# Shaping a minibinder against the oxidoreductase YuxK

The surface our binder covers is a largely hydrophobic stretch of helices and loops, with exposed tryptophans and with arginines at one end. It belongs to YuxK, a predicted DCC-family thiol-disulfide oxidoreductase from Chloroflexota.

The target, possibly one domain of the protein: MGEIVLIFDGWCGFCTRAARWIRRWDRRGRVRLVPCQRPGAPERYGLTRAQCEEAAWAITPDGQRHRGAAAVLAALDGALGWPGLLRLYAFPPIRWLVDGLYEQIAWHRGRLPGVRPYCEEHPEECGA

The starting 72-residue minibinder: DDDDEEEERRMMIILTYMMAEQFKRTADRFKRMAEEYDKDSDEAKLLRFMYRHFYAMHIILIKILIKLIKNQ

Predicted structure:
Amino acid sequence: MGEIVLIFDGWCGFCTRAARWIRRWDRRGRVRLVPCQRPGAPERYGLTRAQCEEAAWAITPDGQRHRGAAAVLAALDGALGWPGLLRLYAFPPIRWLVDGLYEQIAWHRGRLPGVRPYCEEHPEECGA
Amino acid sequence: DDDDEEEERRMMIILTYMMAEQFKRTADRFKRMAEEYDKDSDEAKLLRFMYRHFYAMHIILIKILIKLIKNQ
Repeated sequence: MGEIVLIFDGWCGFCTRAARWIRRWDRRGRVRLVPCQRPGAPERYGLTRAQCEEAAWAITPDGQRHRGAAAVLAALDGALGWPGLLRLYAFPPIRWLVDGLYEQIAWHRGRLPGVRPYCEEHPEECGA
Repeated sequence: DDDDEEEERRMMIILTYMMAEQFKRTADRFKRMAEEYDKDSDEAKLLRFMYRHFYAMHIILIKILIKLIKNQ
């Protein structure tokens, strides 16, 4: 399995916690974590700044872009070496569950327990 | 450290609650879909089966959630 790029909102504390979980689980280095605020990063992957601030995105080795819950499933496939969690997204009950969970988290992300935002800890990586 | 571990535990409790609610919402969606078919149709019977299954998963997650809260 090739490298999966996960683009996340670096000013979001919960998103930073999620990225830390992915990094901890990704023992084989298959997931590259990129903060949305890194200069030039959204454009490199065909995204706008607004798109990656609104939701997480993942770029799979085949070049396809996945948004939101699908991005999380792609990152989990890479980090944990699971065979095709992203393929389960094609089934409507699975899609409904993970999309619903993702949107509920995204709606409440400012109130969810988080950590110090990535861009606060690493301002140089976010254009500071 | 211990603060980070406690916050991760609290986050797992919140996420478990949110997931339980998504199973209930999905179950309710199957129930509503079944109401659009004749009640004795094969389609309605399948959709009510899916409703009961997803609702059972919701209940299981609620039981796990209660155990997580009590073990704090």

The binder lays its first helix across this surface, from target W21 to target W96. Every structure and binding effect here comes from computation, and none from measurement. Each step alters the baseline, the best design so far. Residues are the binder's unless marked as the target's.

## Step 1: M19→L and T26→V

Q: M19 grazes target L101, and T26 rests on target L97. I'm worried M19→L and T26→V might wreck binding. Should I be?

A: No, they are predicted to enhance it, and both join the baseline. L19 brushes target L97 and L101, while V26 meets target W96 and L97. Valine replaces threonine's hydroxyl with a methyl, which plausibly suits this oily patch, though either change could be responsible.

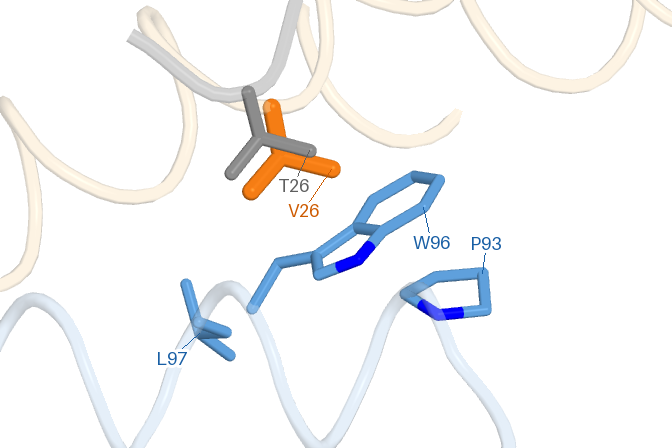
T26→V beside target P93, W96 and L97, with the old side chain gray, the new one orange and target residues blue. Here and below, any dashes link polar atoms that lie close in one sampled model; some don't hold up in repeat predictions, and the text doesn't count them.

## Step 2: D4→F, R10→Y and Q22→K

Q: D4 skims target R17, R10 skims target P113, and Q22 lies against target G100 and L101. Do D4→F, R10→Y and Q22→K improve complementarity?

A: No, predicted binding worsens sharply, and the baseline stays. The variant has no reliable placement, so its contacts cannot tell us which change is responsible.

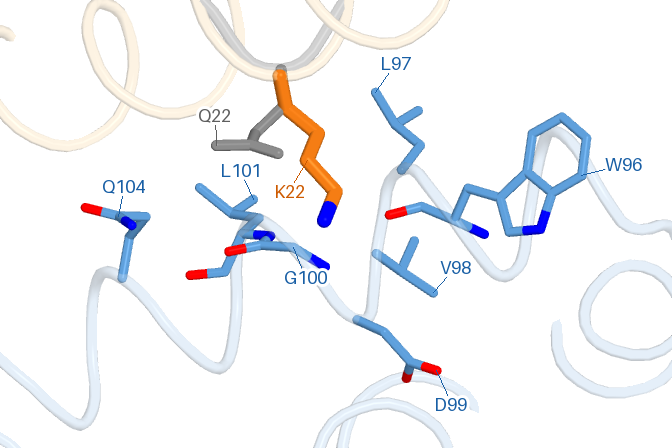
Q22→K near target G100, L101 and Q104, with the variant laid onto the earlier pose.

## Step 3: E8→K and Q22→Y

Q: E8 hydrogen-bonds to target W21 and forms a salt bridge with target R24; Q22 meets target G100 and L101. Could E8→K and Q22→Y cost the binder some grip?

A: Yes, the modelled grip loosens greatly, and we keep neither. No trustworthy complex emerges. Lysine may repel target R24, and tyrosine may crowd the helix at target G100.

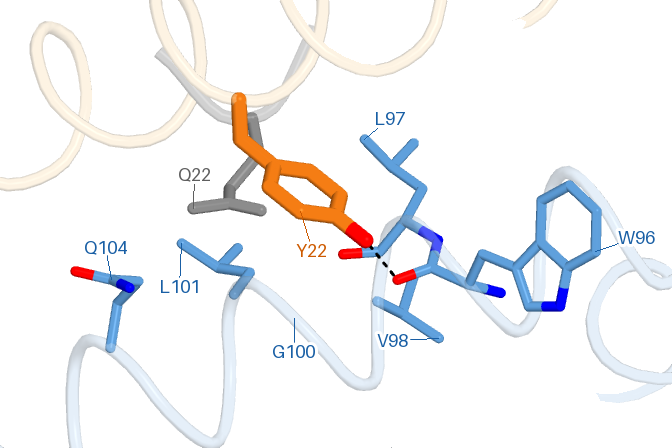
Q22→Y near target L97, G100, L101 and Q104.

## Step 4: Q22→N

Q: Q22 still sits against target G100 and L101. Should I expect Q22→N alone to boost binding?

A: No, expect a decline, so glutamine stays. N22 keeps both neighbours and adds hydrogen bonds to target Q104 and the backbone of target L101. Elsewhere, M33 gains target W96, but E8 loses its packing against target W21. Perhaps the shorter amide makes its bonds at the expense of the helix's overall fit.

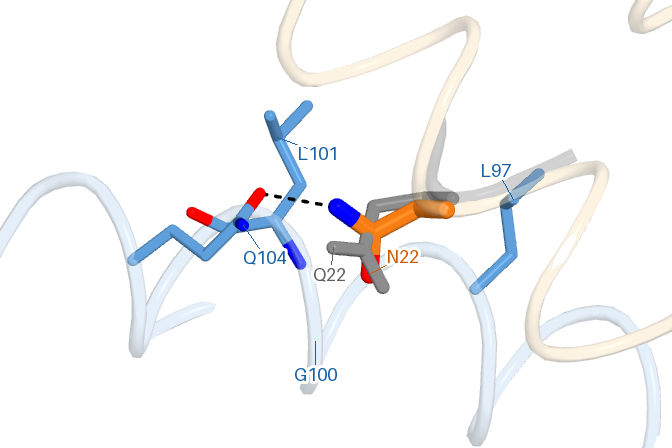
Q22→N with target L97, G100, L101 and Q104.

## Step 5: E7→F and F23→L

Q: E7 forms a salt bridge with target R17, and F23 leans on target L97. Is the E7→F, F23→L variant a stronger binder than the baseline, or a weaker one?

A: A weaker one, by prediction, so we set it aside. L23 keeps target L97, and F7 contacts target R17, W21 and P113. However, M11 and L15 lose target W21, and E8 loses its hydrogen bond there. The new ring may displace better partners.

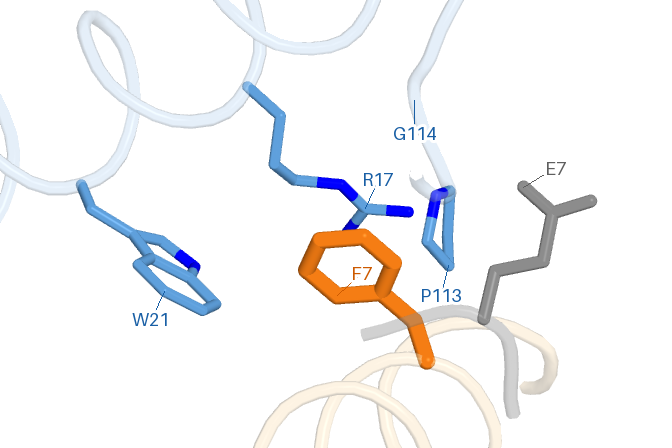
E7→F among target R17, W21 and P113.

## Step 6: E8→D, L19→Y and F30→Y

Q: E8 holds target W21 and R24, L19 brushes target L97 and L101, and F30 covers target P93 and W96. Should I worry about E8→D, L19→Y and F30→Y?

A: Yes, binding is predicted to worsen greatly, and the baseline stands. Without a dependable pose, we can only suspect that aspartate reaches too short or that the tyrosines bring unwelcome bulk and hydroxyls.

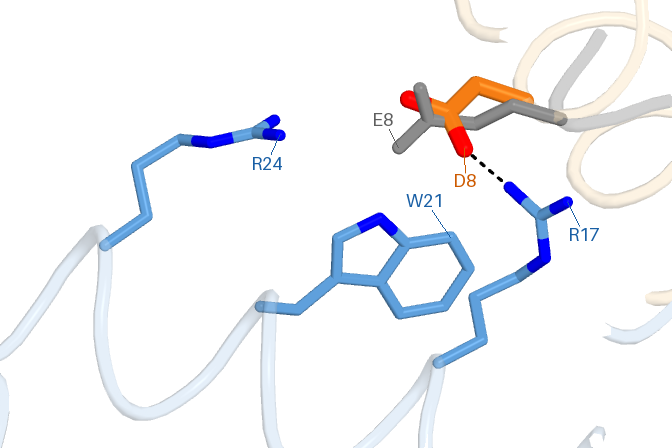
E8→D beside target R17, W21 and R24.

## Step 7: Y37→K

Q: Y37 sits in a loop, with no lasting target contact. Does Y37→K improve the match with the target?

A: Yes, in that predicted binding improves, and K37 enters the baseline. Lysine makes no steady contact either, so the interface does not explain the gain.

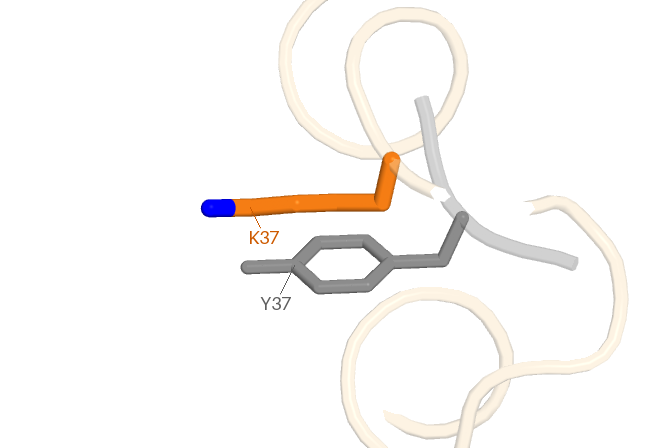
Y37→K, with no target residue close enough to draw.

## Step 8: M12→I

Q: M12 lies in the first helix without consistently touching the target. Could M12→I cost some grip?

A: No, the computed grip tightens, and we carry I12 forward. It also lacks steady contact, although Q22 regains a hydrogen bond to target Q104 that disappears in step 1. The effect may be indirect, through the way the helix sits.

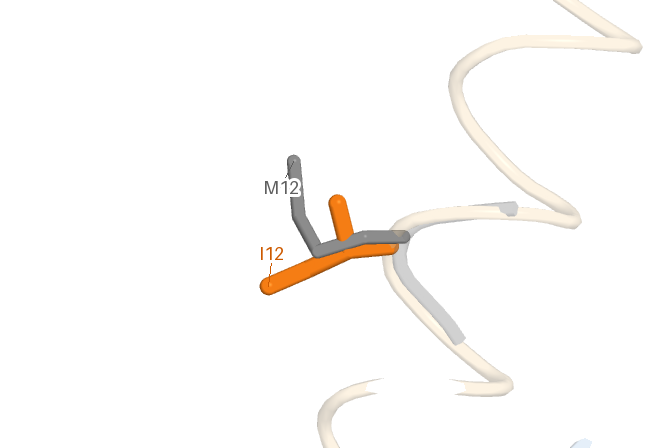
M12→I, with no target residue within drawing range.

## Step 9: E6→K, F30→L and I62→T

Q: F30 covers target P93 and W96, while E6 and the second helix's I62 have no regular target partner. Should I expect a boost from E6→K, F30→L and I62→T?

A: Yes, a boost is predicted, and all three join the baseline. L30 keeps the ring's partners; K6 and T62 remain unengaged. R10 now presses on target P113, V26 on target P93 and M33 on target W96, while contacts from M11 to target L112 and from M18 and Q22 to target Q104 lapse. Smaller leucine may let the helix settle differently, but its contribution is not isolated.

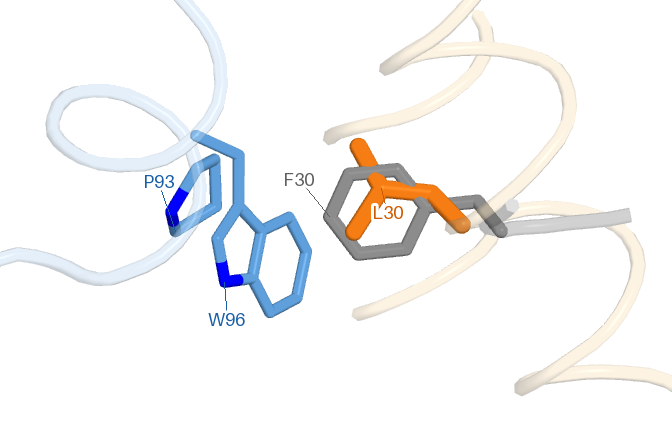
F30→L against target P93 and W96.

## Step 10: V26→Y

Q: V26 nestles among target P93, W96 and L97. Does V26→Y make a stronger binder or a weaker one?

A: A far weaker one, by prediction, so valine stays. No convincing pose is found. A space that accommodates threonine or valine is probably too tight for tyrosine.

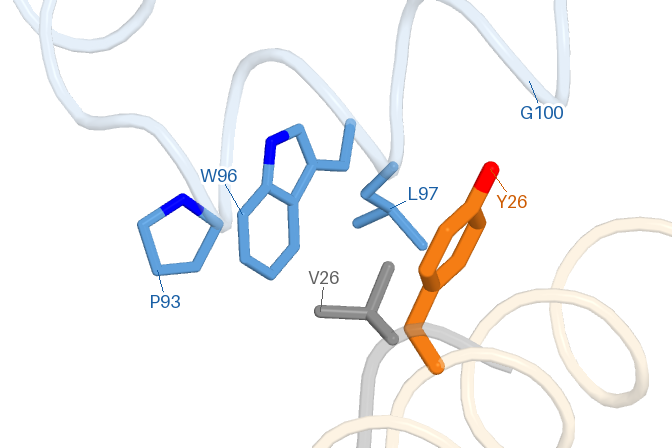
V26→Y with target P93, W96, L97 and G100.

## Step 11: D4→E

Q: D4 now forms a salt bridge with target R17. I'm worried D4→E might wreck binding. Should I be?

A: No, predicted binding is about the same, and the baseline keeps D4. E4 pairs with target R20 instead, apparently trading one salt bridge for a comparable one.

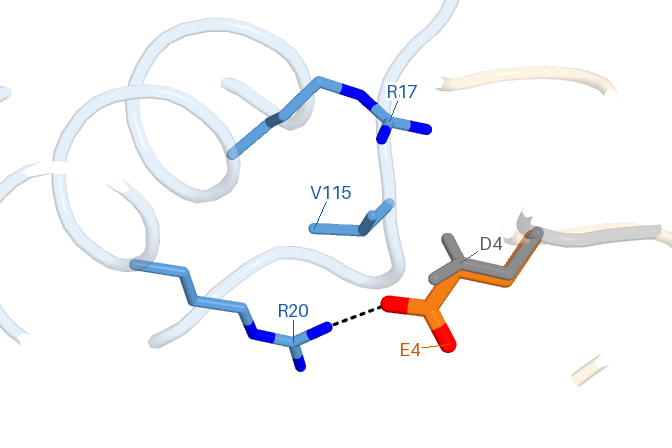
D4→E near target R17, R20 and V115.

## Step 12: M18→G

Q: M18 now rests against target H108. Does M18→G improve complementarity?

A: No, modelled binding worsens, and methionine stays. G18 only grazes target L101; L19 gains that residue, but L30 loses target W96. Glycine likely leaves a gap and makes the helix less stable.

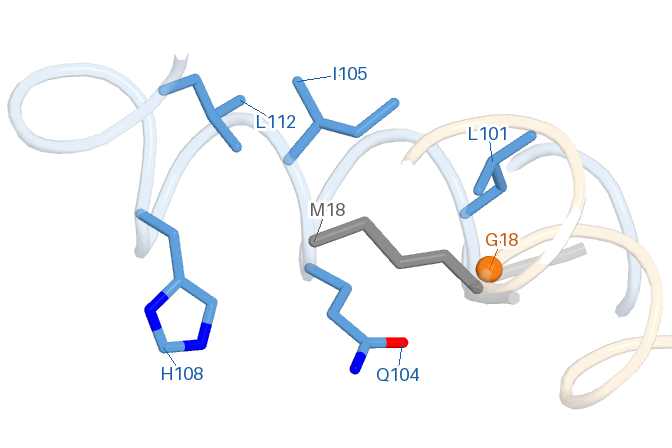
M18→G near target L101, I105 and H108.

## Step 13: M18→N

Q: Take the same contact, M18 against target H108. Could M18→N cost some grip?

A: Yes, the predicted grip loosens greatly, and we again keep methionine. N18 contacts target I105 instead. Setting a polar amide against a hydrophobic side chain may cost more than leaving the space empty.

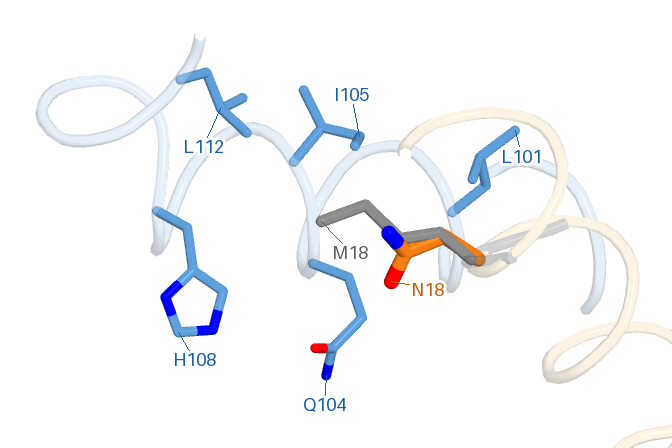
M18→N near target Q104, I105 and H108.

## Step 14: D4→G, E8→S and L15→A

Q: D4 pairs with target R17, E8 holds target W21 and R24, and L15 touches target W21 and I105. Should I expect D4→G, E8→S and L15→A to boost binding?

A: No, expect a steep decline; none is kept. All three smaller residues lose steady contact, the binder shifts, and R10 and I14 leave target P113. Removing salt bridges and hydrophobic packing together probably unmoors this end.

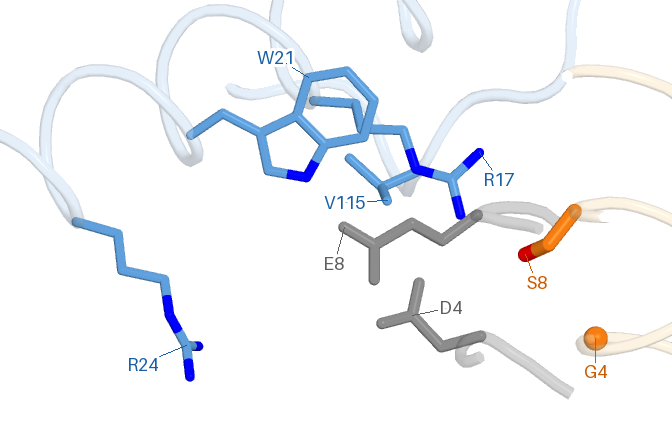
E8→S and D4→G with target R17, W21 and R24.

## Step 15: F23→M, V26→D and R29→A

Q: F23 touches target L97, R29 touches target W96, and V26 meets both plus target P93. Is the F23→M, V26→D, R29→A variant stronger or weaker?

A: Much weaker in the prediction, so the baseline holds. The binder cannot be placed with confidence. Burying aspartate's charge in an oily patch is a likely cause, though the other changes may contribute.

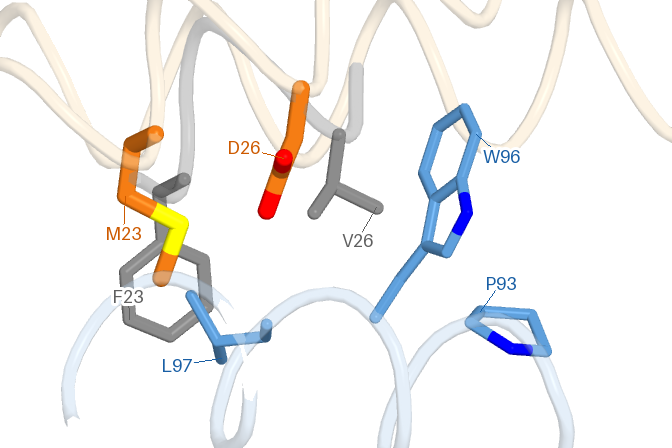
V26→D and F23→M beside target P93, W96 and L97.

## Step 16: L15→Q, R29→D and M50→F

Q: L15 contacts target W21 and I105, R29 lies on target W96, and M50, in the second helix, meets target F91. Should L15→Q, R29→D and M50→F worry me?

A: Yes, binding is predicted to fall sharply, and we drop them. The binder adopts another pose: Q15 hydrogen-bonds to the backbone of target P83, D29 meets target W21, and F50 lodges around target I105 and H108. These new contacts apparently cannot replace the original packing.

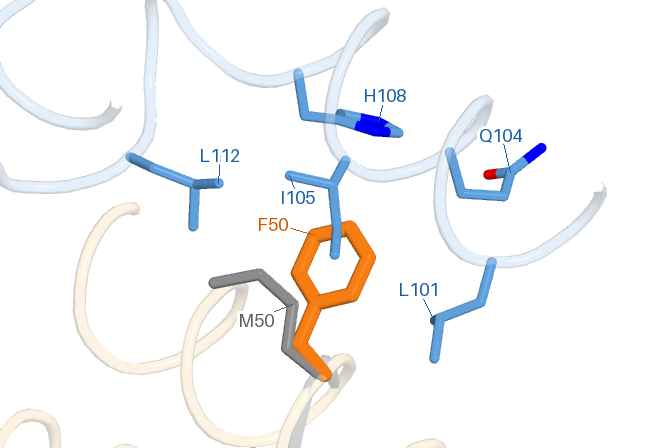
M50→F near target L101, I105, H108 and L112, with the old binder laid onto the new pose.

## Step 17: I14→F and L30→V

Q: I14 touches target L112 and P113, and L30 covers target P93 and W96. Do I14→F and L30→V improve complementarity?

A: No, computed binding worsens greatly, and neither is kept. The binder's F14 reaches target H108 and L112 but gives up target P113, V30 merely skims target W96, and M50 loses target F91. The ring may be too large, the valine too short, or both.

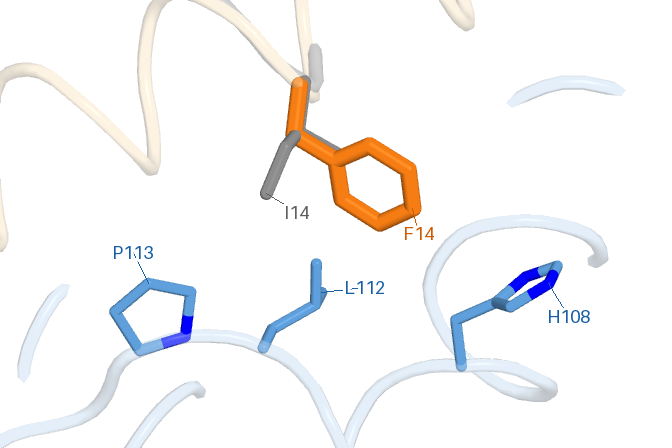
I14→F beside target H108, L112 and P113.

## What this target wants

The best design is the baseline from step 9, predicted to bind far better than the start. It carries E6→K, M12→I, M19→L, T26→V, F30→L, Y37→K and I62→T.

Its sequence: DDDDEKEERRMIIILTYMLAEQFKRVADRLKRMAEEKDKDSDEAKLLRFMYRHFYAMHIILTKILIKLIKNQ

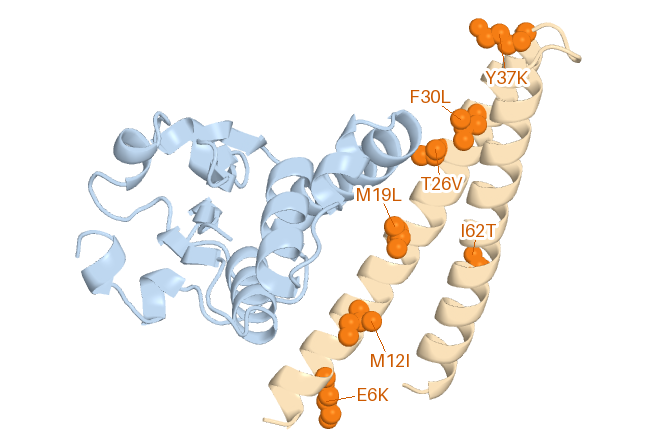
The final complex, with the target pale blue, the binder pale orange and side chains that differ from the start as orange spheres.

The predictions favor one long helix with acids facing the target's arginines: aspartate or glutamate at position 4, and glutamate at 8, beside target W21 and R24. Along the middle, they favor hydrophobic M11, I14, L15 and M18 over target W21, I105, H108 and P113, and glutamine rather than asparagine at 22.

Around target P93, W96 and L97, the favored arrangement is a compact valine at 26, surrounded by L19, F23, R29, L30 and M33, with M50 and F54 contributing from the second helix. I12 and K37 improve predicted binding without steady target contact.

The predictions argue against a bulky ring at 26 and against glycine or asparagine at 18. Less certainly, because those changes come in groups, they also discourage a charge at 26, shortening or reversing the acid at 8, and small or polar residues at 15.